The target is a DUF1641 domain-containing protein from Nocardiopsaceae, or possibly one domain of it. Its site is a mostly helical surface where hydrophobic side chains lie among arginines and glutamates.

Target sequence: MSSSSDGSTDGTTPAPDAPDHVKRTAIDLIEAYADRNRQELDEVVPRAADDVEAVTSELKVIAAFLGRRVQQTGVVWKPADSREAVARMVAEMLPPELEFAVSTAWEAHSVGEEEAAERFTRGDPMVYVHMLAAFGAAIGLAVYKRAELLSTLRQVTGLSE

Starting 63-residue minibinder: MTKEEIVDALDAMQDAFSDGDADAASEIIRAALEAFDELEDEDDDEFLERAYEILRRYVRRLQ

Folding the sequences together gives this model.
Amino acid sequence: MSSSSDGSTDGTTPAPDAPDHVKRTAIDLIEAYADRNRQELDEVVPRAADDVEAVTSELKVIAAFLGRRVQQTGVVWKPADSREAVARMVAEMLPPELEFAVSTAWEAHSVGEEEAAERFTRGDPMVYVHMLAAFGAAIGLAVYKRAELLSTLRQVTGLSE
Amino acid sequence: MTKEEIVDALDAMQDAFSDGDADAASEIIRAALEAFDELEDEDDDEFLERAYEILRRYVRRLQ
């Protein structure tokens, strides 16, 4: 046993990596939205709901990575492009009540109205999961071809499988 | 129209949408349109503009 495993982790490291099943769930959500595949989304949602806080955190990590890639590539991506793409995805993918909640929370969030955004979730943490997954799919497709997006996310998150 | 009023309108639309109540949804958008039209040229609140677009989109979805 290596004592240099060292708890002394100098060790205000950034947040620890998510477990593989959380990474896989987050990537599967983004894939479902990128493919506009309602059946795939319906299969993944229960897994996300079992670990909603961890999946939300991982989706934020992925979205931040993809946002940096948009900046690095010089792709022209305006805030309105995200709003329109997310709106179209959730309208196609979600039942009407959940679609409304995600859309209103997303619009409020995108302009910094965080209290309103929170109110529109009506206490359902899956609203943020859908919002972040759709946003990640939208910006991911701005940078990557559909086929490349999934493999890139697996590589970037360090998914061992 | 104040931010609180538009937030209340969006909440009411969410209820109308959940209930499938197209008449309630139509009344909510009509009232919001009147409130937006009464605003002077000082309306550069981005949230209000987007809220109006949300309301209009969903009213059409109920009909």

Binder helices 1 and 3 face target residues Phe100, Val111 and Phe120 and their charged neighbours. Below, replaced residues belong to the binder and their contact partners to the target. All structures and changes in binding are computed, not measured. Each variant is made from, and compared with, the current lead, initially the starting design.

The first variant combines Leu10→Lys and Asp15→Met in helix 1, where Leu10 rests on Phe120 and Asp15 forms a salt bridge with Arg122. The change seems to hurt predicted binding, and no reliable binding mode emerges. Placing a charge beside an aromatic ring and removing an arginine's partner could each be costly.

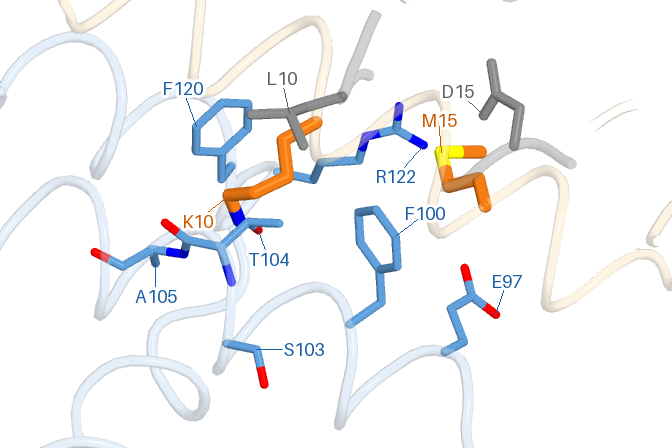
Leu10→Lys and Asp15→Met overlaid on the earlier pose near Phe120 and Arg122, with old side chains gray, new ones orange and target residues blue. Each close-up shows one of several predicted models, with close polar atoms joined by dashes; some don't hold up in repeat predictions, and the text doesn't count them.

Glu46→Val and Phe47→Ile alter helix 3. Glu46 pairs with Arg83 and touches Val111, while Phe47 lies against Ala108, Val111, Glu113 and Phe120. The modelled interface is likely worse than the current lead's. The variant cannot be placed with confidence; isoleucine may cover this patch less well than a ring, and β-branched residues may weaken the helix.

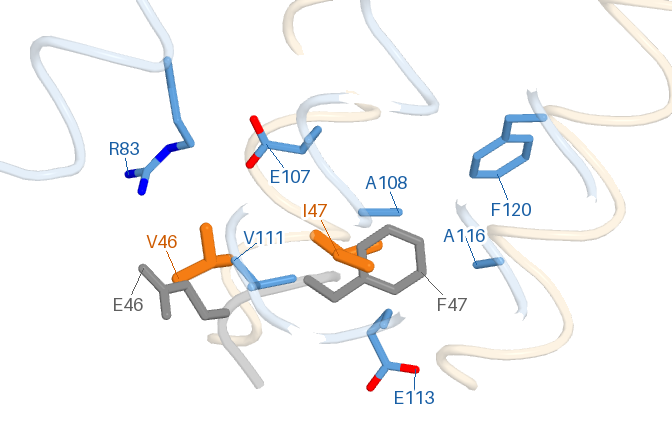
Phe47→Ile and Glu46→Val near Arg83, Val111 and Phe120.

Next come Gln14→Asn and Arg50→Phe. Gln14 touches Phe100 and hydrogen-bonds to Arg122; Arg50 pairs with Glu107, bonds to Ser110 and touches Val111, but lies near the like-charged Arg83. The predicted outcome is essentially no change. Asn14 hydrogen-bonds instead to Thr104 and the Ala101 backbone, and Phe50 meets Glu107, Ala108 and Val111. Binder Phe47 loses Ala108 and Phe120, so gains and losses may cancel.

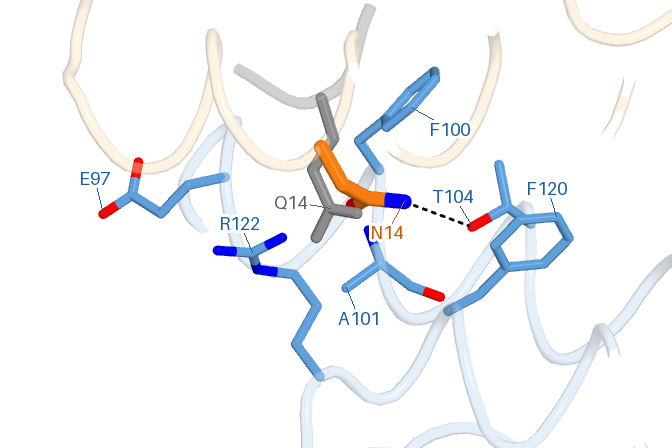
Gln14→Asn among Phe100, Ala101, Thr104 and Arg122.

Met13→Lys is combined with Gln14→Asn, replacing helix 1 residues that both lean on Phe100. Predicted binding stays about level. However, the binder adopts a different pose in which neither new residue keeps a stable contact, so the tie says little about what the original interface tolerates.

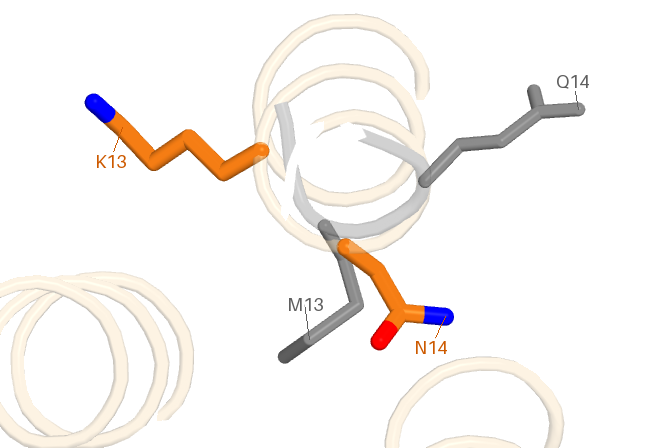
Gln14→Asn and Met13→Lys, with the old binder overlaid on the new pose and no target residue close enough to draw.

Asp8→Leu replaces a salt-bridge partner of Arg119, and Ile54→Thr a helix 3 residue lying against Phe100, Thr104 and Glu107. The expected consequence is weakened binding. The pose is uncertain, but the missing charge or threonine's smaller, more polar surface could be responsible.

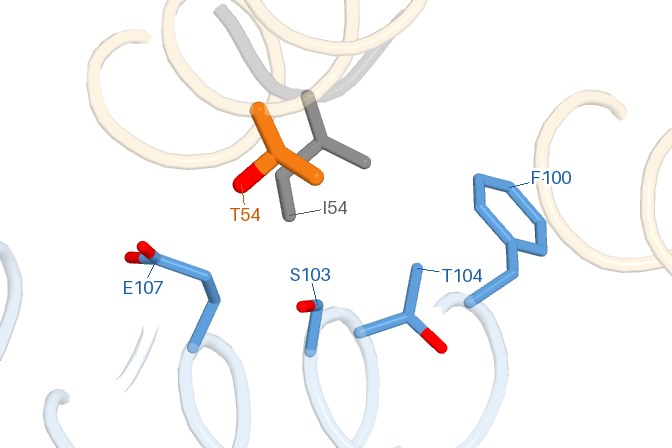
Ile54→Thr near Phe100, Thr104 and Glu107.

Asp15→Tyr and Phe47→Tyr revisit the salt bridge to Arg122 and the ring beside Val111 and Phe120. The pair seems to harm predicted binding, leaving no dependable pose. Tyr15 lacks the negative charge, and the largely nonpolar patch may not accommodate a hydroxyl at position 47.

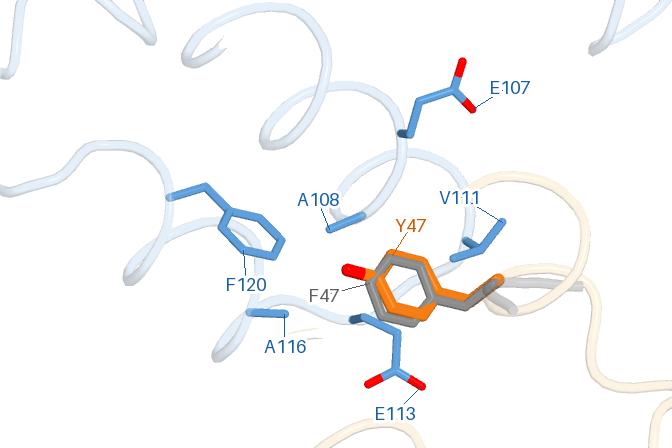
Phe47→Tyr overlaid on the earlier pose near Ala108, Val111 and Phe120.

Phe47→Met accompanies Tyr58→Leu. Phe47 covers the Val111 and Phe120 patch, while Tyr58 lies on Glu99 and Phe100 and hydrogen-bonds to Glu99 and Ser103. The computed interface is likely poorer than the current lead's, with no convincing placement. Both replacements remove aromatic rings, suggesting that hydrophobicity alone is insufficient at one or both positions.

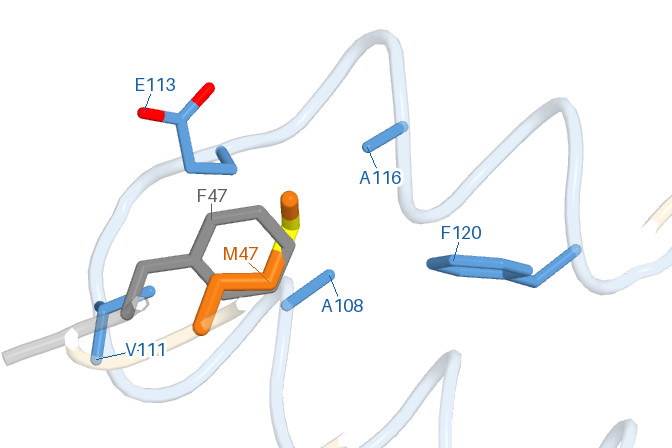
Phe47→Met near Ala108, Val111 and Phe120.

Val7→Ile and Ser18→Val are introduced in helix 1, where Val7 touches Arg119 and Phe120 and Ser18 hydrogen-bonds to Glu97. The predicted outcome is an improvement. Ile7 keeps valine's contacts and also reaches Ala116, while Val18 rests against Glu97. Either may bury more nonpolar surface. Both are carried forward in the new current lead.

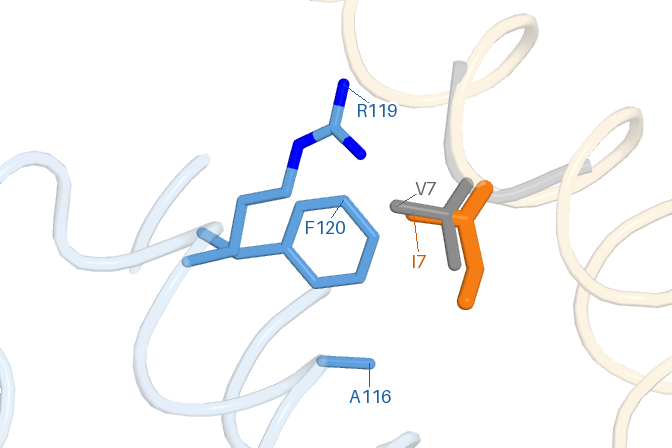
Val7→Ile beside Ala116, Arg119 and Phe120.

Asp11→Glu and Phe17→Tyr follow. Asp11 pairs with Arg119 and Arg122 and makes a backbone hydrogen bond to the latter; Phe17 contacts Pro96, Glu99 and Phe100. Predicted binding goes down. Tyr17 gains a hydrogen bond to Glu99, and Glu11 touches Phe120 and retains Arg119, but the Arg122 salt bridge disappears. The longer side chain may misplace the carboxylate.

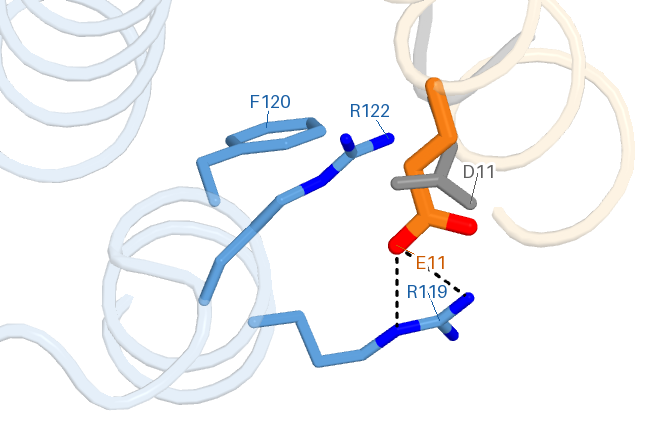
Asp11→Glu near Arg119, Phe120 and Arg122.

Glu46→Ser and Arg57→Phe lie in helix 3. In the current lead, Glu46 touches Val111, and Arg57 hydrogen-bonds to Ser103 and pairs with Glu107. The computed consequence is weaker binding. Ser46 makes no lasting contact and Phe57 only grazes Glu99. A new salt bridge from binder Glu53 to Arg83 apparently fails to compensate.

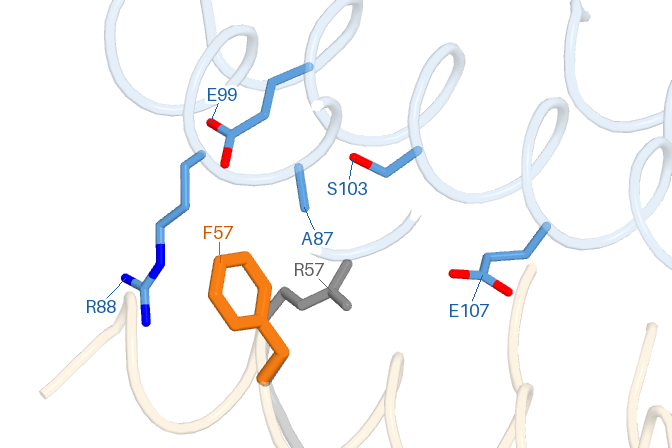
Arg57→Phe near Glu99, Ser103 and Glu107.

Gln14→His is combined with Arg50→Leu. Gln14 contacts Phe100 and Arg122, and Arg50 pairs with Glu107 while sitting close to Arg83. The change seems to help predicted binding greatly. His14 keeps glutamine's contacts, including the Arg122 hydrogen bond, adds Ala101 and bonds to the Glu97 backbone. Leu50 lies against Arg83, Glu107 and Val111 without the charge repulsion, and binder Asp45 no longer approaches the like-charged Glu113.

Histidine's ring plausibly suits a spot needing both packing and polar bonds. Phe50 also removed the positive charge, without a net predicted gain alongside Asn14, so shape or the residue at position 14 probably matters too. His14 and Leu50 both join the current lead.

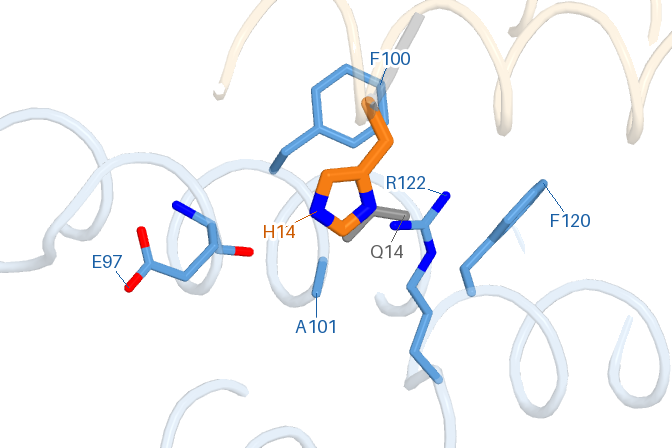
Gln14→His among Glu97, Phe100, Ala101 and Arg122.

Asp8→Glu and Asp11→Leu replace the salt-bridge partners of Arg119 and Arg122, respectively. The modelled interface is likely far worse than the current lead's. Glu8 still pairs with Arg119, whereas Leu11 touches Phe120 and Arg122 and keeps the backbone hydrogen bond but cannot form a salt bridge. Binder His14 also loses its bond to Glu97, suggesting that the disturbance spreads along the helix.

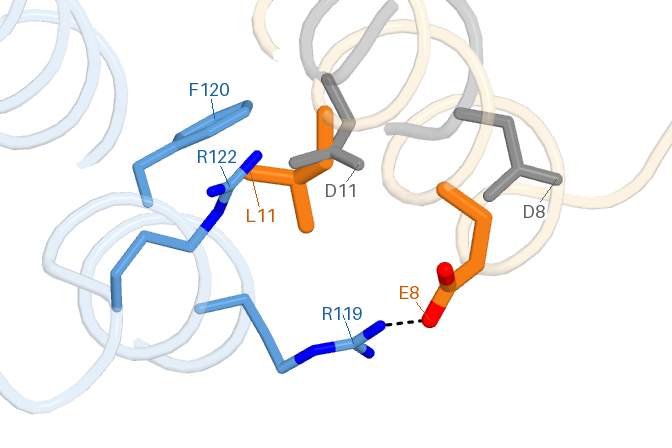
Asp11→Leu and Asp8→Glu near Arg119, Phe120 and Arg122.

Asp11→Leu is next paired with Phe17→Leu, changing the aspartate at Arg122 and the ring against Pro96, Glu99 and Phe100. The predicted outcome is a steep decline. Leu11 meets Arg119, Phe120 and Arg122, while Leu17 keeps Phe100 but trades Pro96 and Glu99 for Glu97. Nonpolar contact at position 11 seems a poor substitute for charge, although the lost ring may contribute.

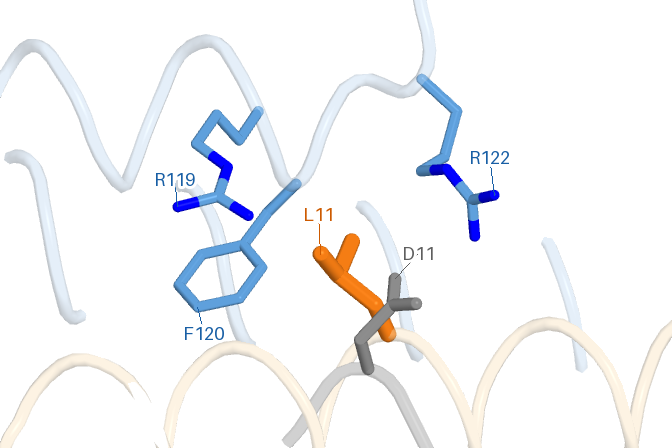
Asp11→Leu beside Arg119, Phe120 and Arg122.

Asp11→Leu and Ile54→Val replace the same partner of Arg122 and a residue touching Thr104 and Glu107. Predicted binding falls sharply. Leu11 contacts only Phe120, Val54 only Thr104, and binder His14 loses its hydrogen bond to Arg122. Leu11 is never tested alone, but its recurrence in large declines with different partners points to the loss of Asp11 as a shared cause.

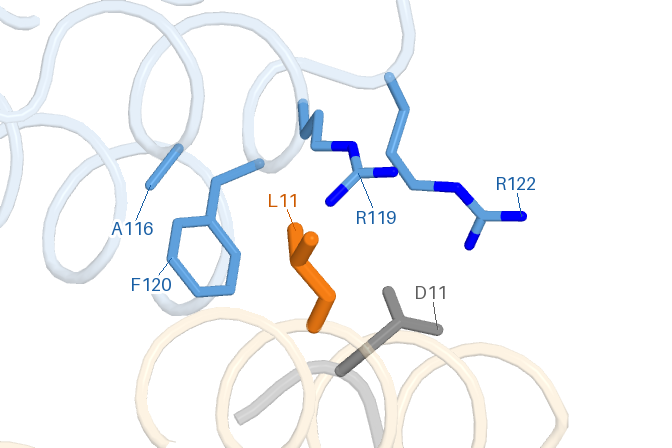
Asp11→Leu near Ala116, Arg119, Phe120 and Arg122.

Arg56→Lys and Tyr58→Phe are conservative replacements in helix 3. Arg56 has no persistent target contact, while Tyr58 lies on Glu99 and Phe100 and hydrogen-bonds to Ser103. The expected consequence is reduced binding. Lys56 likewise makes no stable contact, and Phe58 keeps the packing but cannot bond to Ser103. The missing hydroxyl is a plausible cause, though binder His14 also loses its Glu97 bond.

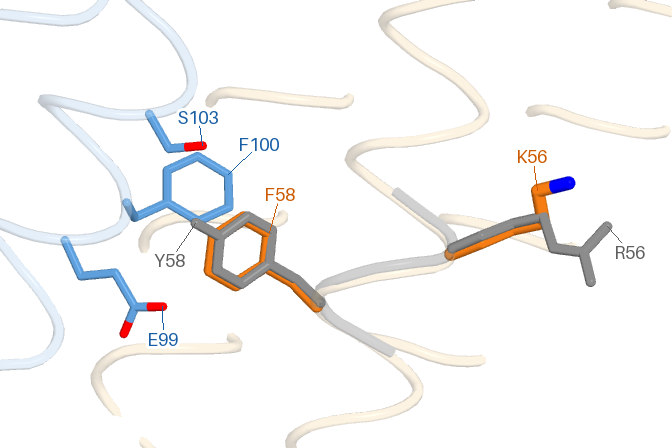
Tyr58→Phe beside Glu99, Phe100 and Ser103.

Asp8→Glu and Leu10→Ala alter the helix 1 residues that pair with Arg119 and rest on Phe120, respectively. The change seems to damage predicted binding severely, and no trustworthy pose results. Alanine may leave a gap beside Phe120. Glu8 kept its salt bridge earlier, but that variant also fared far worse, so it cannot be assumed harmless.

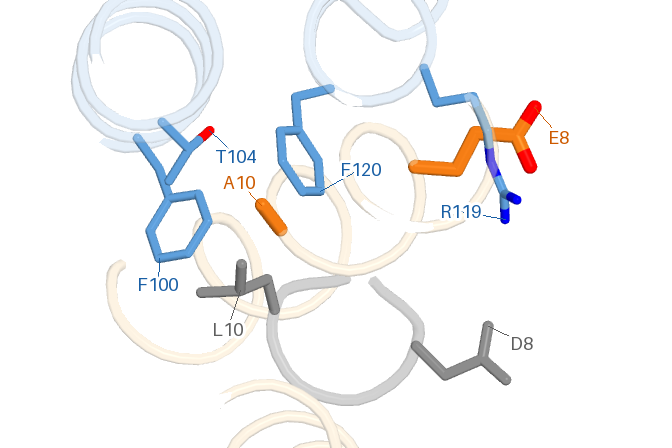
Leu10→Ala and Asp8→Glu overlaid on the earlier pose near Arg119 and Phe120.

The best design overall carries Val7→Ile, Gln14→His, Ser18→Val and Arg50→Leu. It has a confidently modelled interface and is predicted to bind far better than the starting design.

Final sequence: MTKEEIIDALDAMHDAFVDGDADAASEIIRAALEAFDELEDEDDDEFLELAYEILRRYVRRLQ

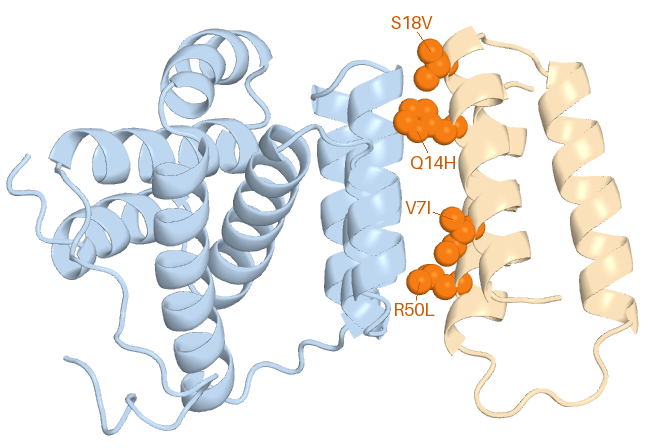
The final complex, with the target pale blue, the binder pale orange and side chains that differ from the start as orange spheres.

Because replacements came in pairs, preferences at single positions remain inferences. The predictions favor hydrophobic cover of the target's Phe120 and Val111 region by binder Ile7, Leu10, Phe47 and Leu50. Around target Phe100 and Thr104, they favor binder Phe17 and Ile54, with Val18 against Glu97, and rings that can also hydrogen-bond: His14 to Arg122 and the Glu97 backbone, and Tyr58 to Ser103. Charges should be complementary, with binder Asp8 facing Arg119, Asp11 and Asp15 facing Arg122, and Arg57 facing Glu107.

The predictions argue against lengthening or neutralizing binder Asp11, replacing Phe47, shrinking Leu10 or Ile54, and removing the Tyr58 hydroxyl. A positive charge near target Arg83 also appears best avoided.